# Reading a nanobody interface on a Zn-ribbon motif protein

The target, a Zn-ribbon motif protein: MKWKEMAKPNKKGPIKTIMIFCAKCRAPLYKYRKGGKGALVKCFVERIVEDHTNKQCECPNCQSTFARETLIRGTPAYKMIGGKVMAK

The starting nanobody (VHH): QLQLVESGGGLVQAGGSLRLSCTASGSTSLMGWFRQGPGKEREFVAVIVVSAGKTYYVDSVKGRFTISRDNAKNTLYLQMNSLKSEDTAVYYCAAKDIYELDYVYWGKGTRVTVSS

Predicted structure:
């Protein structure tokens, strides 16, 4: 079995690229590849295409903390704090 | 199939250093190190997000261990300094691609023994 065949089952519908903004001041935070239809509860770090933050998990404009770093079975993620971000 | 081959394990006195290597047969999005000590469950040690170069560590190794990657050689490293007896374990290189929720590619492991 070739590596590509194991890695290729296309279980994804379209992966959408979205922008994530600070809910308080509307500054852009991440350009993100979202793979599912659900609410944005967390961002996997490996799926962040553009990182507009200066300090991790803080808005670059208003310094509001919008997420907390976590690991999900060894996979890095930012768990979003409810009400702190908007996606478009 | 992605193959991961670890090397660099051995016997070292407490306070010493070792550098582990893991050569991958191809690229993936996330590569890391796990370890399993005697009578313990396998635990996360460190990970690097390949595209961004961001690194993450379990708290117990922060400041002592450094994960890095040589992109040209497809090689992952773990520099382990200030080793303690509790670092004694079999160390596994692991990888996953962006669509997997679990690590699915594993090396056979390299043993690290830290003597007091």
């Amino acid at each position: 079995m070739k590596w590509k065949e194991m890695a290729k089952p296309n279980k994804k519908g379209p992966i959408k690229t979205i922008m994530i903004f600070c809910a308080k001041c509307r500054a852009p935070l991440y350009k993100y590849r979202k793979g599912g239809k659900g609410a944005l509860v967390k961002c996997f770090v490996e799926r962040i295409v553009e990182d507009h933050t200066n300090k991790q998990c803080e808005c670059p404009n208003c310094q509001s903390t919008f997420a907390r770093e976590t690991l999900i079975r060894g996979t890095p993620a930012y768990k979003m704090i409810g009400g702190k971000v908007m996606a478009k | 199939q992605l193959q991961l081959v670890e090397s660099g394990g051995g016997l070292v006195q407490a306070g010493g250093s070792l550098r582990l290597s893991c050569t991958a047969s191809g690229s993936t999005s996330l590569m890391g190190w796990f370890r399993q000590g005697p009578g313990k469950e396998r635990e996360f040690v460190a990970v690097i997000v390949v595209s961004a170069g961001k690194t993450y560590y379990v708290d117990s190794v922060k400041g002592r261990f450094t994960i890095s990657r040589d992109n040209a050689k497809n090689t992952l490293y773990l520099q382990m300094n200030s080793l303690k007896s509790e670092d004694t374990a079999v160390y596994y290189c692991a990888a996953k691609d962006i669509y997997e929720l679990d690590y699915v590619y594993w090396g056979k492991g390299t043993r690290v023994t830290v003597s007091s």

The site includes a helical stretch of the target, Val45 to Arg47, and a strand-and-loop surface running from Glu69 to Tyr78. Numbering is sequential along each chain, with no antibody scheme. All structures and binding outcomes here are computed predictions, untested by experiment.

Every substitution is in the binder. Each mutant is compared with the reference, the best design so far, which is initially the starting nanobody.

## Mutant 1

Histidine goes in place of Val49, which rests against target Val45 and Glu46, and aspartate in place of Tyr99, which touches target Lys12. Predicted binding is reduced. No reliable pose emerges, so the new contacts are unknown. Both side chains become more polar, which may spoil packing, but either could be responsible.

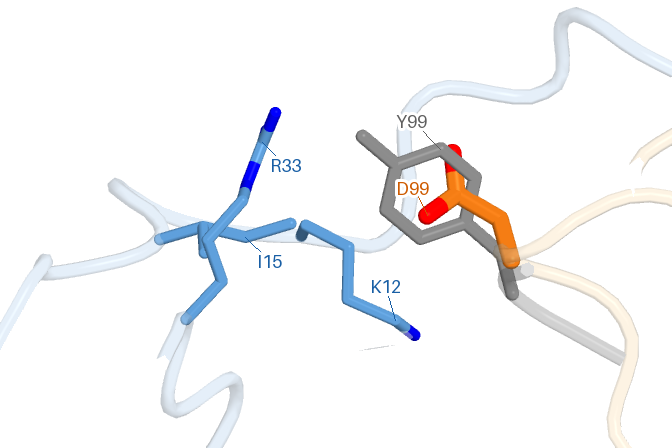
Aspartate (orange) in place of Tyr99 (gray), overlaid on the reference pose, with target Lys12, Ile15 and Arg33 (blue). Each close-up shows one of several predicted models, with close polar atoms joined by dashes; the text counts only contacts that most of the models share.

## Mutant 2

Here histidine stands in place of Leu30, which lies against target Thr75 and Pro76. The mutant ranks worse and cannot be placed with confidence. That patch probably suits a nonpolar, aliphatic side chain better than a polar ring.

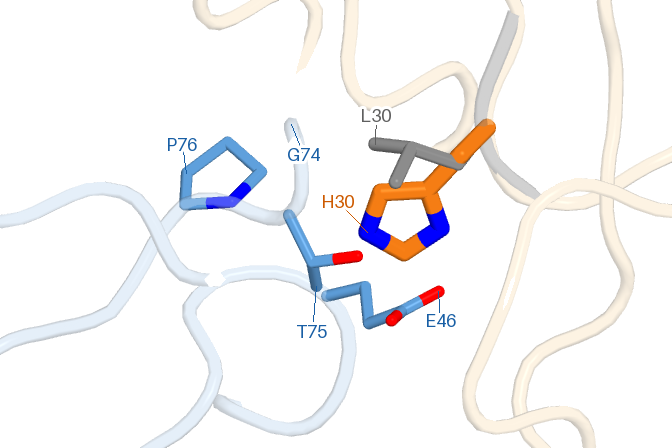
Histidine in place of Leu30, overlaid on the reference pose near target Thr75 and Pro76.

## Mutant 3

Binder Tyr103 leans on target Gly74 and hydrogen-bonds to its backbone. Histidine in its place is predicted to be damaging, and the binding geometry becomes uncertain. Glycine leaves its backbone accessible, but histidine may be too short to reach it.

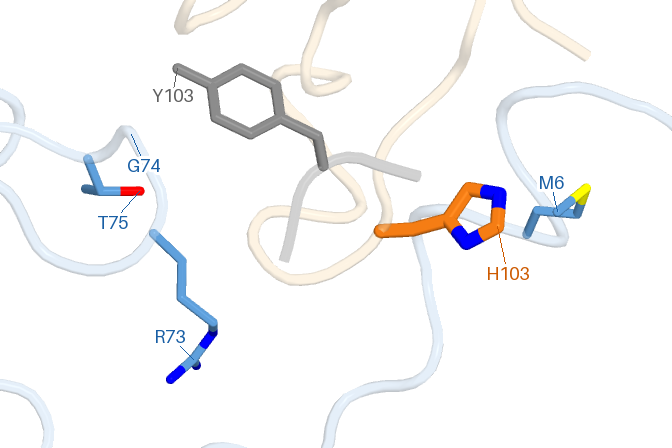
Histidine in place of Tyr103, overlaid on the reference pose near target Arg73 and Gly74.

## Mutant 4

This one has tyrosine in place of Leu30, the partner of target Thr75 and Pro76, and isoleucine in place of Lys54, which hydrogen-bonds to target Tyr78. It is expected to be a weaker binder. Without a dependable pose, crowding at position 30 and the loss of lysine's hydrogen bond are both plausible causes.

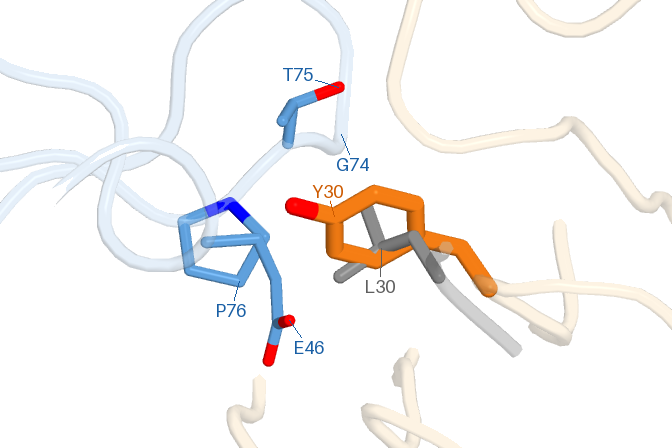
Tyrosine in place of Leu30, with target Glu46, Thr75 and Pro76.

## Mutant 5

Glycine goes in place of Lys96, which forms a salt bridge with target Glu46. Predicted binding is weaker, and no convincing complex is found. Losing the charge pair is the likely cause, though glycine may also loosen the binder's loop.

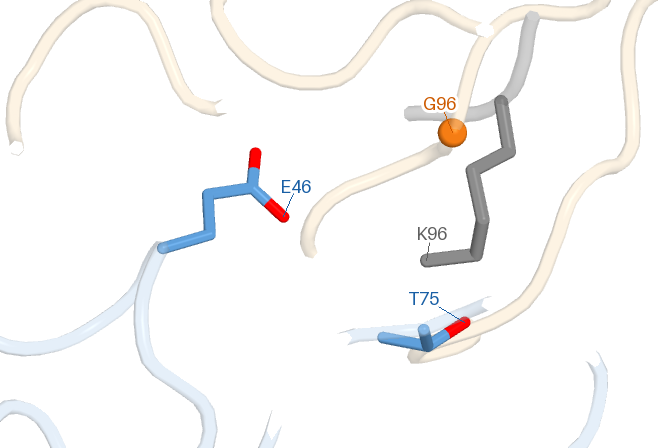
Glycine in place of Lys96, with target Glu46 and Thr75.

## Mutant 6

Arginine in place of Lys96, the salt-bridge partner of target Glu46, comes with glutamate in place of Asp97, which only grazes that residue. The pair ranks worse, leaving the pose unresolved. Both charges are preserved, so side-chain length or shape probably matters at one or both positions.

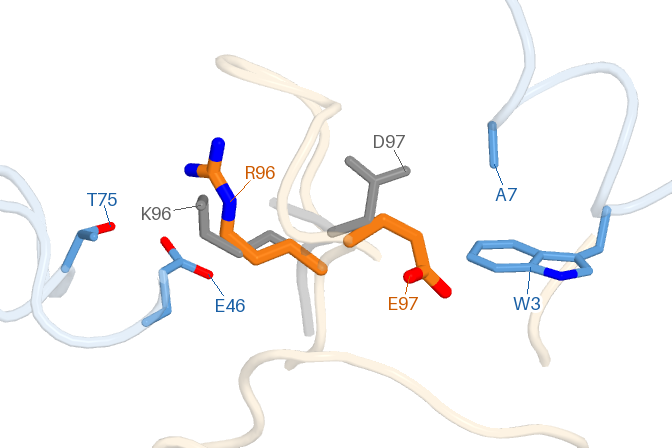
Arginine in place of Lys96 and glutamate in place of Asp97, overlaid on the reference pose near target Trp3 and Glu46.

## Mutant 7

Next is arginine in place of Ile98, which sits against target Glu46 and Arg47 and makes a backbone hydrogen bond to the latter. Predicted binding is essentially unchanged, so the reference stays.

In a shifted pose, arginine keeps those contacts and adds a hydrogen bond to the target's Glu46 backbone, while binder Tyr99 meets target Arg47. However, the new positive charge lies near target Arg33, and repulsion may cancel the gains.

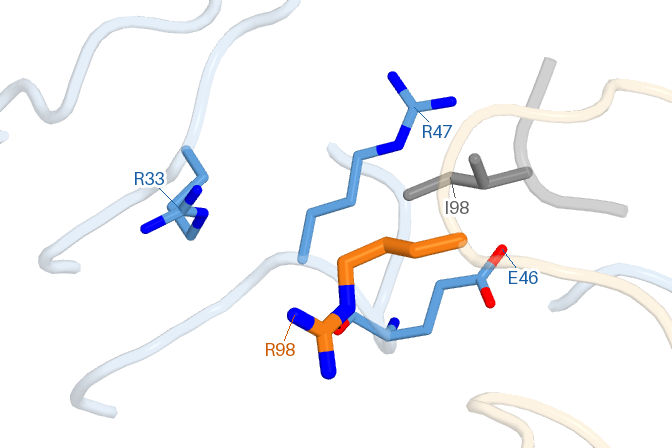
Arginine in place of Ile98, with target Arg33, Glu46 and Arg47.

## Mutant 8

Tryptophan goes in place of Leu101, which just brushes target Arg73 and Thr75. The substitution is predicted to be tolerated, with no clear gain, and is not carried forward.

The large ring lies against target Phe44 and Arg73. The pose moves, and binder Tyr56 trades target Val45 for Leu71. This rearrangement may offset any benefit from the added surface.

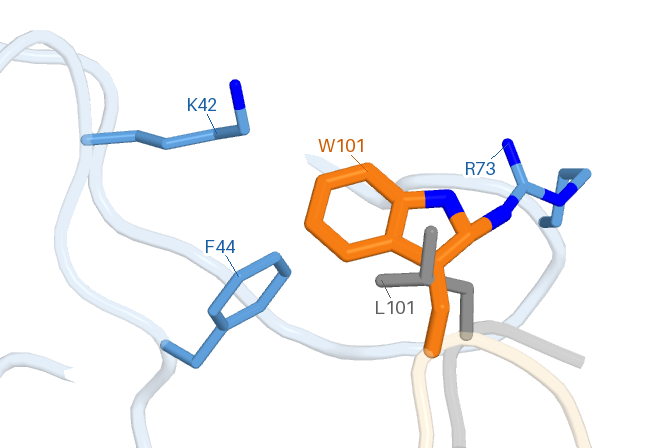
Tryptophan in place of Leu101, with target Lys42, Phe44 and Arg73.

## Mutant 9

This mutant carries leucine in place of Asp97, a residue in only marginal contact with target Glu46. Predicted binding is reduced, with no trustworthy pose. The contacts do not explain this. Aspartate might support the shape of the binder's loop, which would also fit mutant 6.

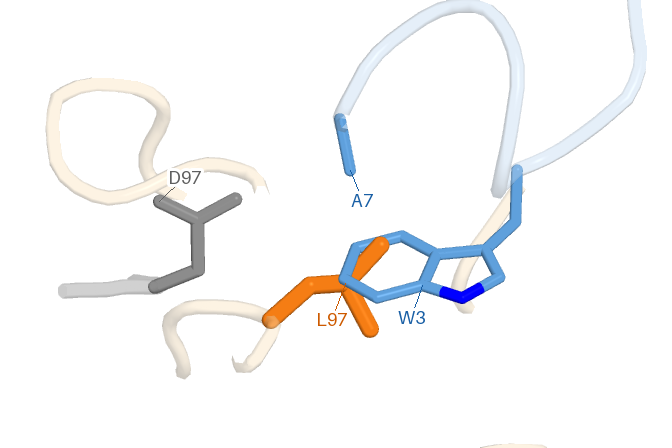
Leucine in place of Asp97, overlaid on the reference pose near target Trp3 and Ala7.

## Mutant 10

Methionine is tried in place of Tyr103, the hydrogen-bond partner of the target's Gly74 backbone. A weaker binder is expected, and its placement is uncertain. Methionine has neither ring nor hydroxyl, suggesting that hydrophobic bulk alone is insufficient here.

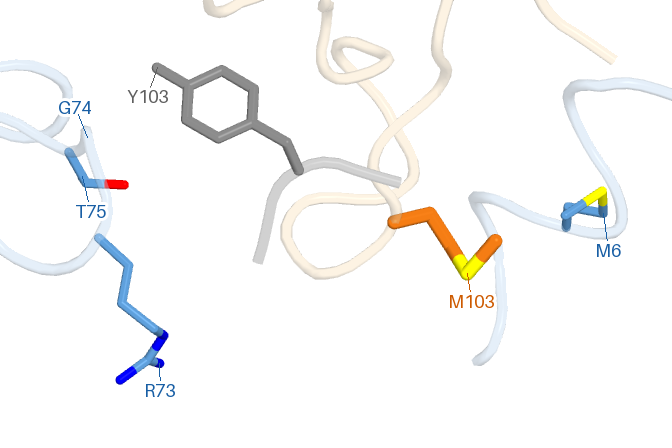
Methionine in place of Tyr103, overlaid on the reference pose near target Met6 and Gly74.

## Mutant 11

Tyrosine in place of Lys96 and asparagine in place of Tyr103 alter the partners of target Glu46 and Gly74, respectively. The combination is predicted to be damaging and yields no credible pose. Tyrosine cannot form the salt bridge, and asparagine may fall short of the target backbone, but their effects cannot be separated.

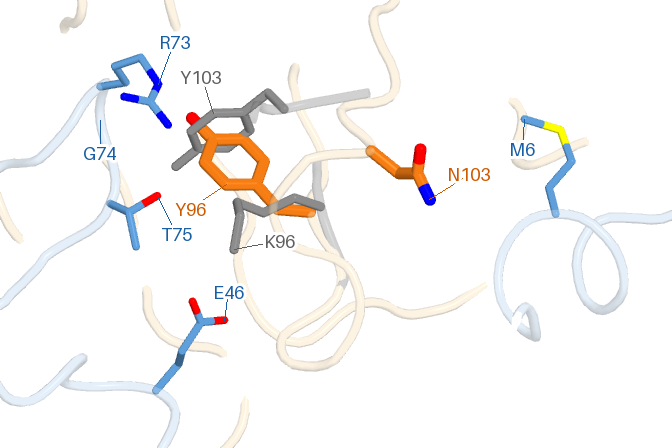
Tyrosine in place of Lys96 and asparagine in place of Tyr103, overlaid on the reference pose near target Glu46 and Gly74.

## Mutant 12

Arginine goes in place of Leu30, which touches target Thr75 and Pro76, and tyrosine in place of Ile98, which touches target Glu46 and Arg47. This ranks worse, and its contacts cannot be read reliably. A charge on the largely nonpolar patch could be costly, as could a bulky ring at position 98.

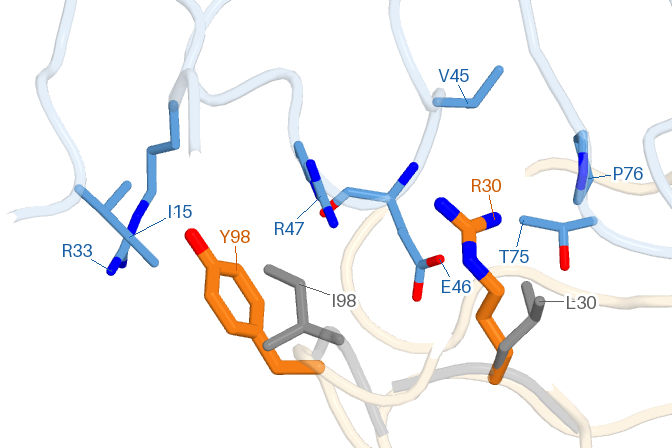
Arginine in place of Leu30 and tyrosine in place of Ile98, overlaid on the reference pose near target Glu46, Arg47 and Pro76.

## Mutant 13

With threonine in place of Tyr103, which contacts target Gly74, predicted binding is weaker. No well-defined complex results. Threonine offers a hydroxyl, but probably too close to its own backbone. Together with histidine and methionine, it suggests that tyrosine's ring and far-reaching hydroxyl work as a unit.

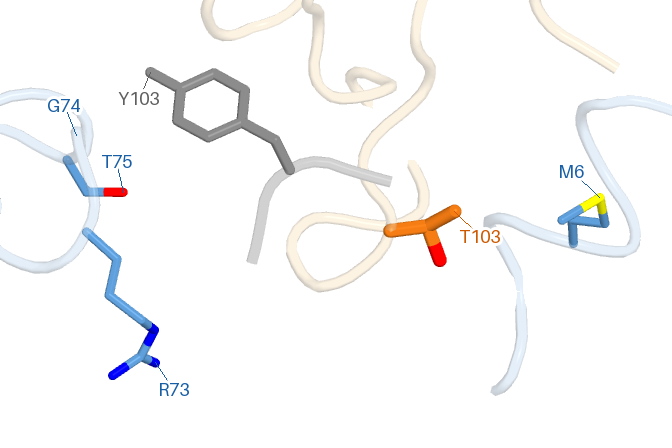
Threonine in place of Tyr103, overlaid on the reference pose near target Gly74 and Thr75.

## Mutant 14

Arginine in place of Leu30, beside target Thr75 and Pro76, is paired with threonine in place of Lys96, the partner of target Glu46. Predicted binding is reduced, and the pose is in doubt. Removing the salt bridge might suffice, as mutant 5 suggests, so arginine's share is unknown.

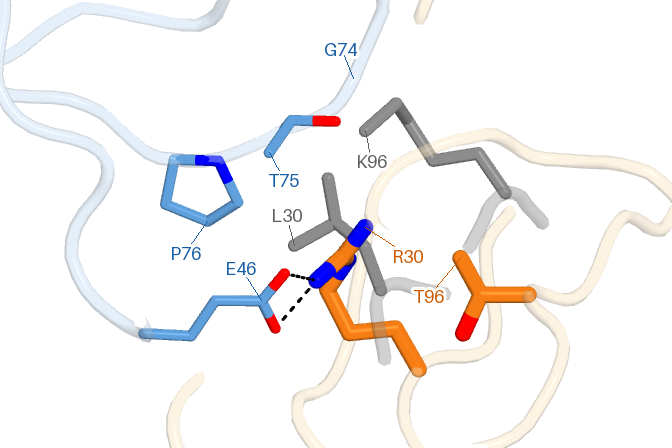
Arginine in place of Leu30 and threonine in place of Lys96, with target Glu46, Thr75 and Pro76.

## Mutant 15

Phenylalanine goes in place of Tyr99, which rests on target Lys12. Predicted binding is improved, and this mutant becomes the reference.

The pose shifts, and the ring now nestles among target Ile15, Arg33, Gly35 and Arg47, while binder Tyr56 loses contact with target Val45. Without a hydroxyl to satisfy, the ring probably settles more easily against isoleucine and the carbon-rich stems of the arginines.

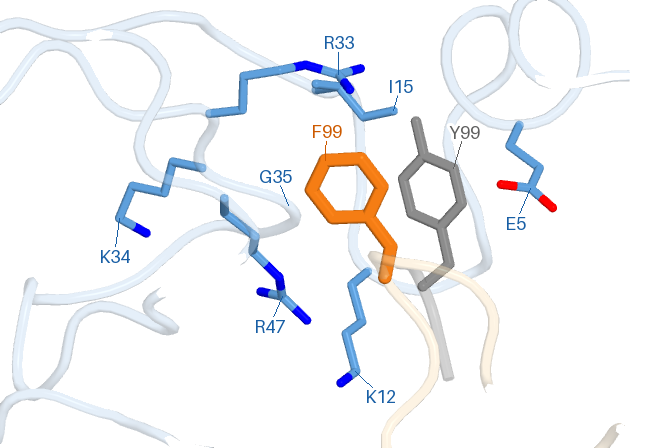
Phenylalanine in place of Tyr99, with target Lys12, Ile15, Arg33, Gly35 and Arg47.

## Mutant 16

Keeping binder Phe99, this mutant adds phenylalanine in place of Tyr56 and aspartate in place of Glu100. In the reference, Tyr56 lies against target Glu69, Leu71 and Pro76, while Glu100 scarcely reaches target Asn10 and Arg47. The mutant ranks far better and becomes the reference.

Phe56 keeps target Glu69 and Pro76 and exchanges Leu71 for Val45. Asp100 makes no lasting target contact. The less polar ring may fit better by target Val45 and Pro76, and the shorter acid may help the binder's loop indirectly. Neither is tested alone, so the credit belongs to the pair.

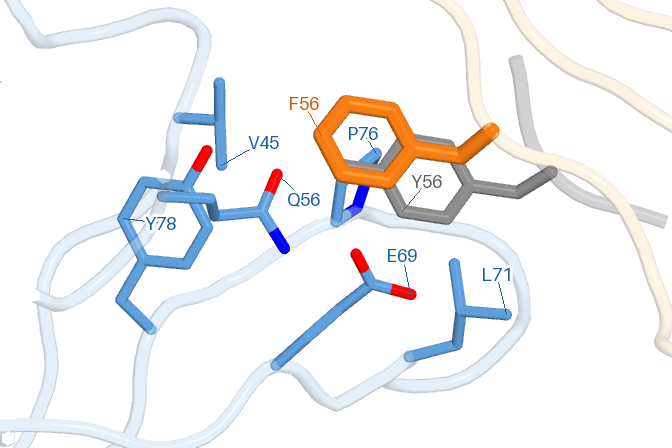
Phenylalanine in place of Tyr56, with target Val45, Glu69, Leu71 and Pro76.

## What this target wants

The best design is mutant 16, carrying Phe56, Phe99 and Asp100. It ranks far better than the start and has a confidently predicted interface.

Its sequence: QLQLVESGGGLVQAGGSLRLSCTASGSTSLMGWFRQGPGKEREFVAVIVVSAGKTFYVDSVKGRFTISRDNAKNTLYLQMNSLKSEDTAVYYCAAKDIFDLDYVYWGKGTRVTVSS

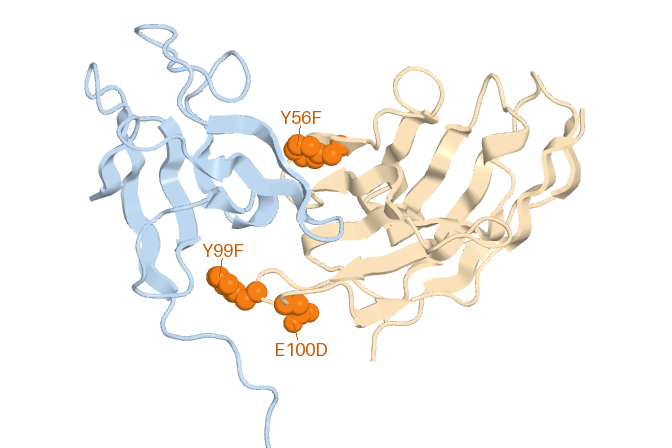
The final complex, with the target pale blue, the binder pale orange and the substituted side chains as orange spheres.

The predictions favor a binder that surrounds target Glu46 with a salt bridge from Lys96, a hydrogen bond from Ser29 and aliphatic packing from Leu30, Val49 and Ile98. On the neighboring surface, binder Tyr103 bonds to the target's Gly74 backbone and binder Asp102 pairs with target Arg73. Binder Phe44 covers target Leu71 and Gly74, while binder Leu30 and Val47 meet target Pro76.

They also favor phenylalanine at binder position 99, and phenylalanine at 56 together with aspartate at 100. Arginine at 98 and tryptophan at 101 add contacts without a clear predicted gain. The substitutions they disfavor are those that give up Tyr103, Lys96 or the inconspicuous Asp97, or that put a polar side chain in place of Leu30.